# A nanobody against a DksA C4-type domain-containing protein

Our starting design was a nanobody modelled against the largely helical surface of a DksA C4-type domain-containing protein. All structures and binding outcomes here were computed rather than measured, and may be mistaken.

Target: MMSELEQLKEDICMKSFGRSRNLALAAGQCVKCGTYDLDFRDEPSQREYKLTVWCQSCQDDFFGLGSDGEIAWEEDED

Starting nanobody: QVQLQESGGGLVQAGGSLRLSCAASGSIFGFPLVGWYRQAPGKQREFVAISLFGHPDEAGSVKGRFTISRDNAKNTVYLQMNSLEPEDTAVYYCNVVRYDEEYWGQGTQVTVSA

Here is the predicted structure of the unmutated complex.
Amino acid sequence: MMSELEQLKEDICMKSFGRSRNLALAAGQCVKCGTYDLDFRDEPSQREYKLTVWCQSCQDDFFGLGSDGEIAWEEDED
Amino acid sequence: QVQLQESGGGLVQAGGSLRLSCAASGSIFGFPLVGWYRQAPGKQREFVAISLFGHPDEAGSVKGRFTISRDNAKNTVYLQMNSLEPEDTAVYYCNVVRYDEEYWGQGTQVTVSA
């Protein structure tokens, strides 16, 4: 039986991204951008995917990281 | 190693508003999942609201009255509580998750008088 917390995560993803979190996780898909390309640079990022169902690049965008996992210093806004 | 400090609790009359704050300090900056829970005397801790990568939702009992938000620059999570009812009286705890590790605050008391 799905807990209220898990139902809220599902509702958030449906509202915000138009995609079921539960189905995306089962299909190996990013719930935010929809990609099936789920290569992660390290195990912590993979654990983050199991929690959030976001791919590596979506996680990086949220945290302000470049594709190598380091802070993205090349941005114009600094 | 993250420390969470809740603040903003207190005594308020029914129909009033409070804004809780949860400031995170330590080596981790930014959390994909943050939330607020509450525990009233003699009851189990219950879920109040979450924010998944900045996209919020609330438990049915508080939907439309409480709003979770965050300020990433201050590494702080907020809970705006409006239209408070005596049933909202509880100790409120913030919770953050990073890399599947949970961190909890110490709790702040909210008391709503009739």

Numbering runs sequentially along each chain, without an antibody scheme. The binder's CDR2 lay along target L5, L8 and I12, with F53 reaching target T52, W54, F62 and F63. CDR1 rested on target E48, L51, T52 and F63. In CDR3, R98 formed a salt bridge with target E48, and the Y99 backbone hydrogen-bonded to target R47 and E48.

Each trial changed the best design so far, which we'll call the parent sequence.

## 1. G30→P and P32→I

Together, G30→P and P32→I in CDR1 were likely a wash. Both new side chains packed against target F62 and F63, but binder F53 lost those same rings, so the loops may simply have traded contacts. We kept the parent sequence.

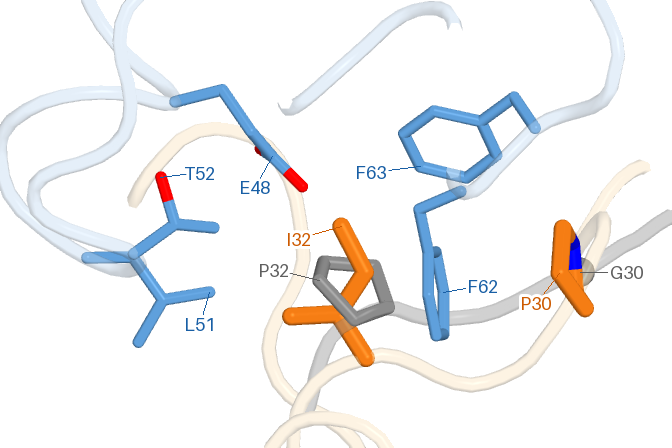
G30→P and P32→I near target T52, F62 and F63, with old side chains in gray, new ones in orange and target residues in blue. In every panel, a dashed line is a polar contact in that particular model; a bond that most other predictions lack is treated as absent in the text.

## 2. L52→F

Under the L52→F variant, interaction with the target was predicted to be essentially unaffected. This CDR2 ring kept leucine's contacts with target I12 and T52 and added K9 and C13. Binder L33 came off target L51, perhaps offsetting the gain, and the change was set aside.

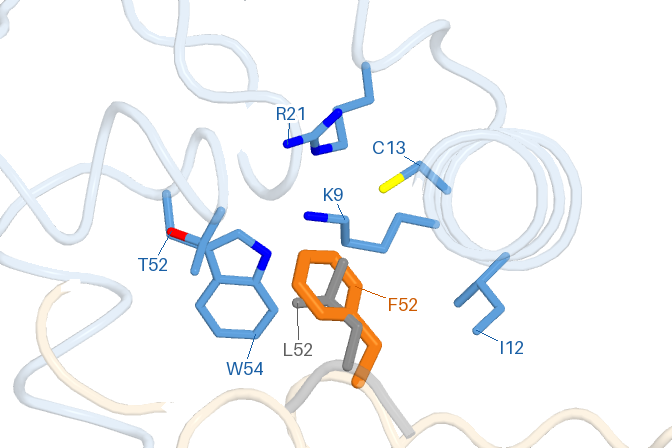
L52→F beside target K9, I12, C13 and T52.

## 3. L33→R and R98→K

With L33→R and R98→K, the modelled bond with the target was weaker than in the parent sequence. Binder L33 had rested on target L51, and R98 had paired with target E48, but the variant could not be placed reliably. Arginine at 33 might have been repelled by target K9, though either change could have been responsible. We kept neither.

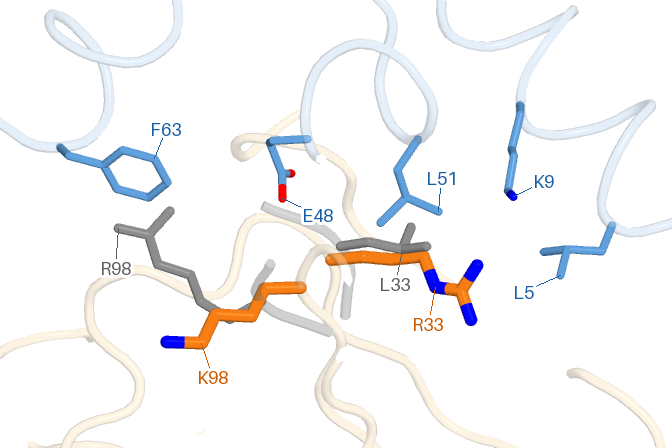
L33→R and R98→K with target K9, E48, L51 and F63.

## 4. P56→F and A59→V

Following P56→F and A59→V, the nanobody was expected to bind about as strongly as before. Old and new residues at these CDR2 positions only grazed the target, 56 near I12 and K15, and 59 near E4. The added hydrophobic bulk apparently found little to bury against, and the parent sequence stayed.

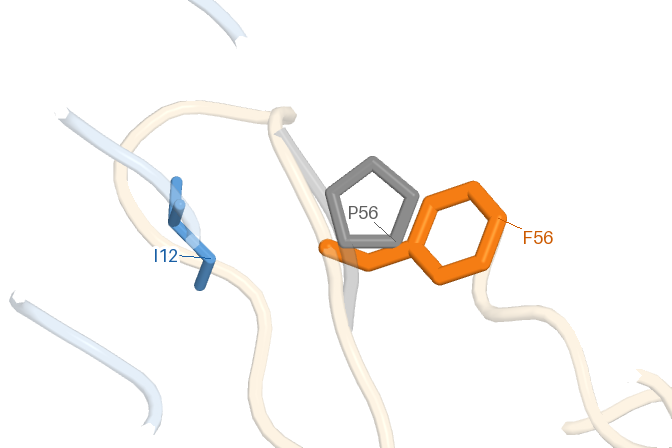
P56→F near target I12.

## 5. F53→W and G54→T

The F53→W and G54→T changes were predicted to hurt binding. Binder F53 had nestled among target T52, W54, F62 and F63, with G54 just brushing F62. No trustworthy arrangement emerged for the variant, so crowding by tryptophan or lost glycine flexibility remained guesses. Both changes were dropped.

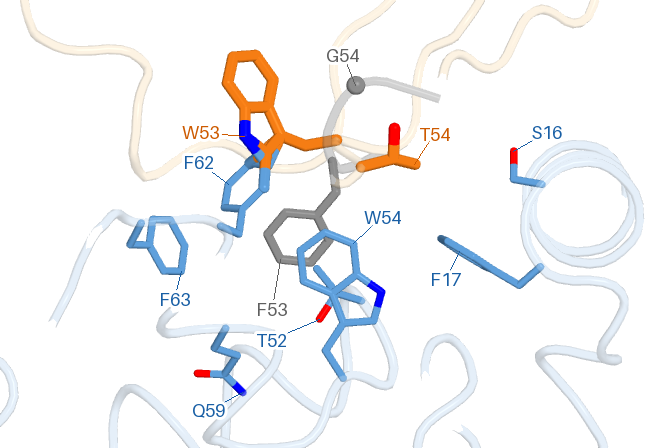
F53→W and G54→T among target T52, W54, F62 and F63.

## 6. H55→V and R98→H

H55→V with R98→H probably made no real difference to binding. In CDR2, valine gave up histidine's hydrogen bond to target S16 and packed on target I12 instead. In CDR3, histidine lost arginine's salt bridge to target E48. Neither polar link seemed indispensable here, although the new packing may have compensated. We moved on without either change.

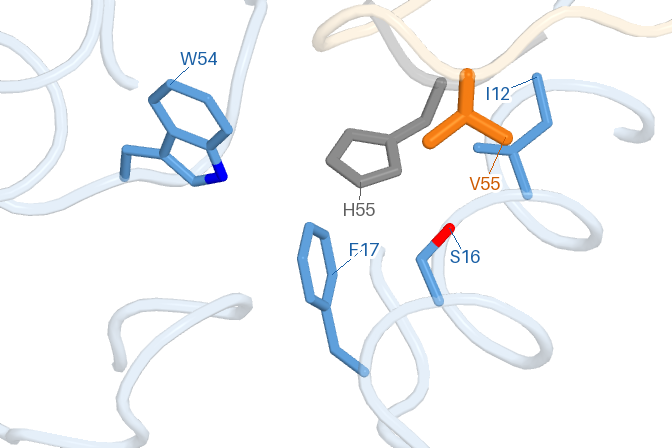
H55→V beside target I12, S16 and F17.

## 7. F53→L

Under the F53→L variant, the predicted interaction with the target was more favourable. Leucine touched the same target residues as phenylalanine: T52, W54, F62 and F63. Nearby, binder P32 shifted from target F63 to L51. The contacts alone didn't explain the gain, though a smaller, branched side chain may have fitted this aromatic patch more easily. This became the parent sequence.

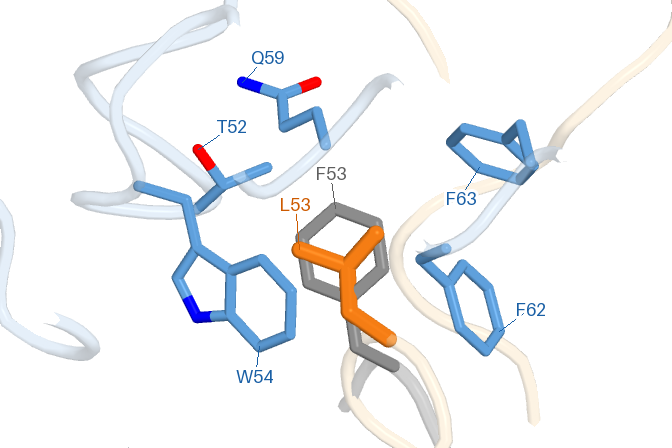
F53→L among target T52, W54, F62 and F63.

## 8. L33→F and Y99→G

In the variant carrying L33→F and Y99→G, computed binding was weaker than in the parent sequence. Phenylalanine at 33 added target K9 to leucine's contact, here with target L5. Glycine at 99 kept the backbone hydrogen bond to target E48 but lost tyrosine's packing on P44 and E48, and binder R98 lost its salt bridge. A loosened CDR3 was a plausible cause, though the changes weren't separated. Neither was retained.

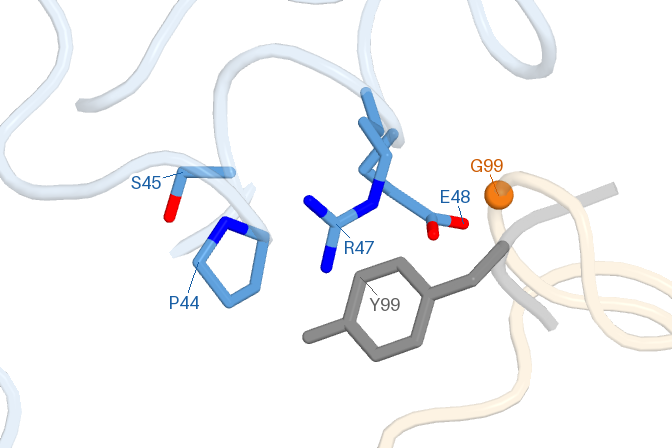
Y99→G beside target P44, R47 and E48.

## 9. L52→F

Following L52→F, now with leucine at 53, the nanobody was predicted to bind more strongly. Where L52 had packed only on target I12, the ring also reached target K9, R21 and L51. Aromatic rings can lie against the long stems of lysine and arginine. Since this same change had been neutral in trial 2, its value seemed to depend on the smaller neighbour. We carried it forward.

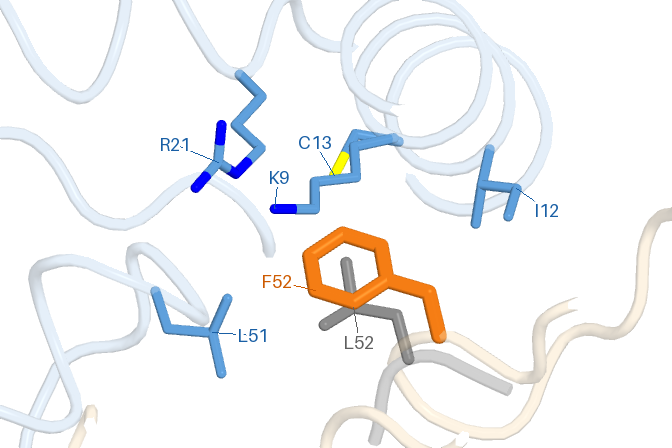
L52→F among target K9, I12, R21 and L51.

## 10. G30→L and L33→E

The G30→L and L33→E changes helped predicted binding. Leucine at 30 covered target F62 and F63, where glycine had scarcely reached F63. Glutamate at 33 kept the contact with target L51 and added a salt bridge to target K9. Both made chemical sense, but this trial couldn't divide the credit. Both entered the parent sequence.

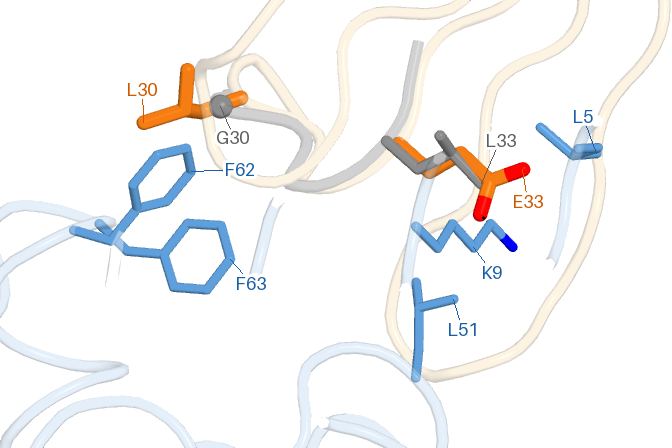
G30→L and L33→E with target K9, L51, F62 and F63.

## 11. H55→A and D57→G

H55→A with D57→G was likely an improvement. Alanine kept the packing on target I12 but lost the hydrogen bond to target S16, while glycine all but gave up aspartate's contact with target L8. So fewer contacts accompanied a better prediction. Perhaps holding polar groups against these hydrophobic residues had cost more than it returned. We kept both changes.

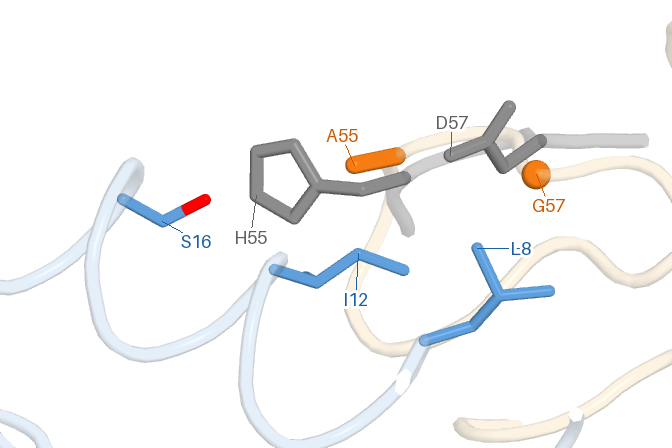
H55→A and D57→G beside target L8, I12 and S16.

## 12. P32→I

Under the P32→I variant, interaction with the target was predicted to be strongly disfavoured. Isoleucine kept proline's contacts with target L51, T52 and F63 and added E48 and F62, while binder D100 left target R47. The contacts hardly explained so large a drop. Proline may have been shaping CDR1, a need that the proline at 30 or the different neighbours could have masked in trial 1. P32 stayed.

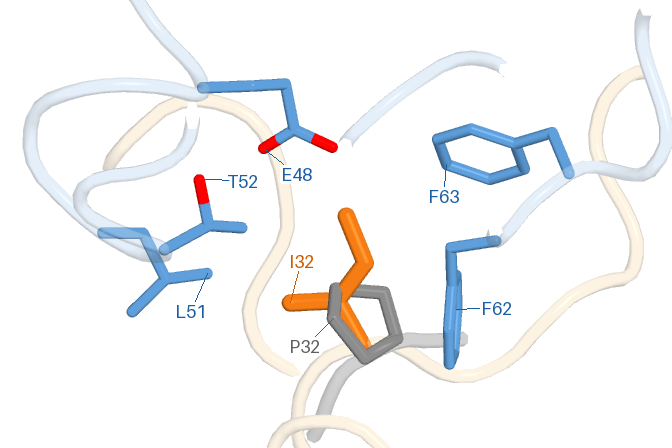
P32→I among target E48, L51, T52, F62 and F63.

## 13. P32→M

In the P32→M variant, the modelled bond with the target was far weaker than in the parent sequence. Methionine left target L51 and stretched to target W54, Q59 and F62, while binder R98 lost target E48 and F63, salt bridge included. The long, flexible side chain may have unsettled both CDR1 and neighbouring CDR3. Again we kept proline.

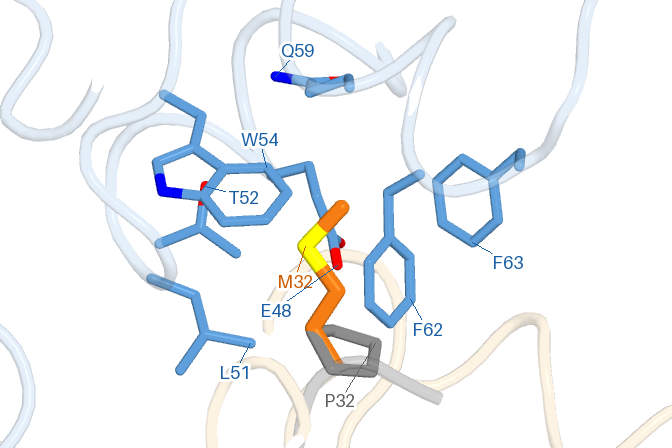
P32→M among target T52, W54, Q59, F62 and F63.

## 14. E58→L

Following E58→L, the nanobody was expected to bind about as well as before. Glutamate and leucine alike only skimmed target E4 and L8, so this CDR2 position was probably too peripheral for its charge to matter. The parent sequence stood.

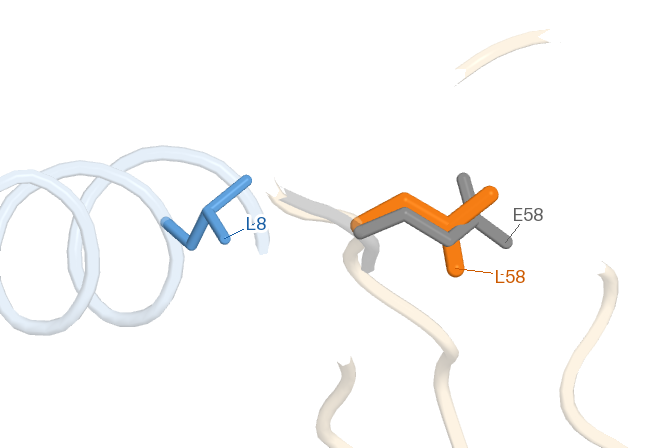
E58→L near target L8.

## 15. L30→G and G57→A

The L30→G and G57→A changes were together neutral for predicted binding. Glycine at 30 gave up the packing on target F62 and F63, while alanine at 57 gained a hold on target L8. Either the effects cancelled, or L30 mattered little, which would point toward binder E33 in trial 10. We adopted neither change.

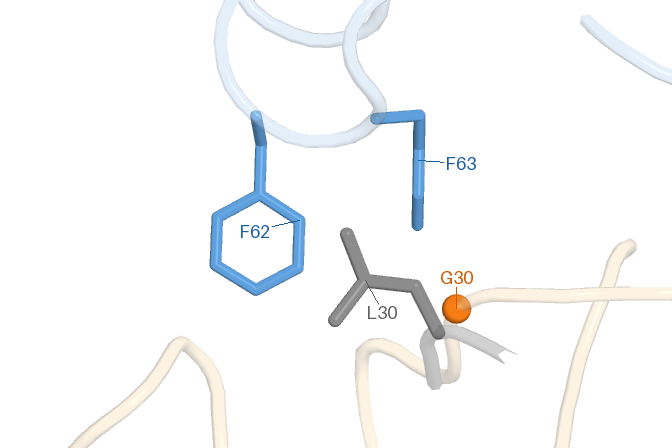
L30→G beside target F62 and F63.

## 16. F29→S and G57→Y

F29→S with G57→Y was likely a major setback. Binder F29 had made no lasting target contact, and serine only grazed target F63. Tyrosine packed on target L8, but binder L30, E33 and F52 lost their contacts with target F63, L51 and R21, respectively. The bulky tyrosine may have displaced the nanobody, or F29 may have supported CDR1 from within. Both changes were discarded.

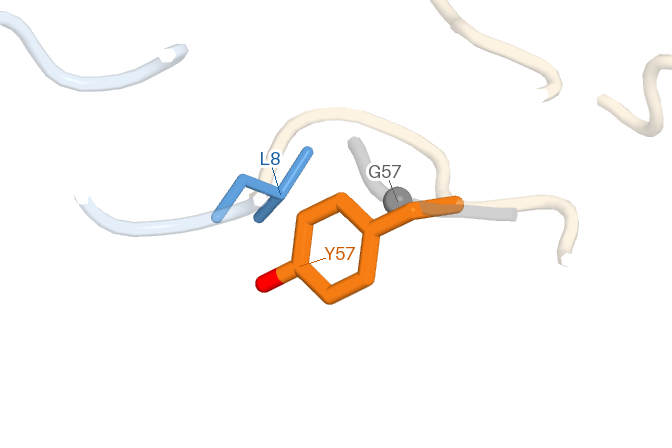
G57→Y beside target L8.

## What this target wants from a binder

The best design was the one from trial 11, carrying G30→L, L33→E, L52→F, F53→L, H55→A and D57→G. It had a confidently modelled interface and far better predicted binding than the start.

Final nanobody: QVQLQESGGGLVQAGGSLRLSCAASGSIFLFPEVGWYRQAPGKQREFVAISFLGAPGEAGSVKGRFTISRDNAKNTVYLQMNSLEPEDTAVYYCNVVRYDEEYWGQGTQVTVSA

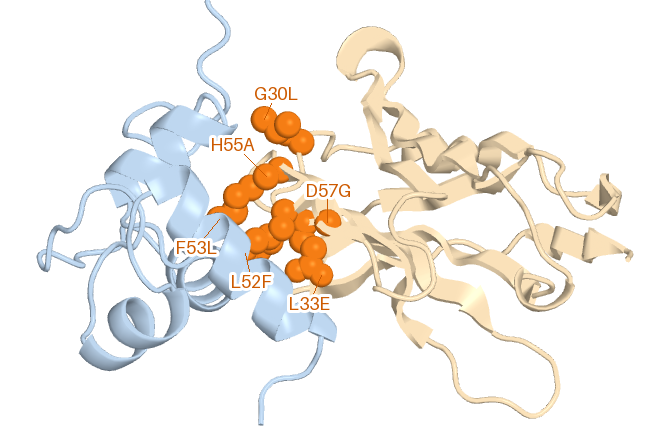
The whole final complex, with the target in pale blue, the binder in pale orange and side chains that differ from the start as orange spheres.

The predictions favoured well-fitted hydrophobic side chains at the centre: binder F52 against target K9, I12, R21 and L51, and the smaller L53 against target F17, T52 and W54. In CDR1 they favoured proline at 32, over target L51, T52 and F63. An acid at 33 facing target K9 and a leucine at 30 were favoured jointly, with weaker evidence for the leucine. Small residues suited binder positions 55 and 57.

Around this core, framework F47 and I50 covered target L5, L8 and K9. In CDR3, Y99 packed on target P44 and hydrogen-bonded through its backbone, while R98 and E101 paired with target E48 and R47.

The models argued most directly against swapping P32 alone for isoleucine or methionine. Paired changes also counselled caution with arginine or phenylalanine at 33, tryptophan at 53, tyrosine at 57, and shrinking F29 or Y99. Hydrophobic replacements at binder 56, 58 and 59 brought no predicted benefit. For this target, the predictions favoured side chains that suited their neighbours over those that merely touched more of the surface.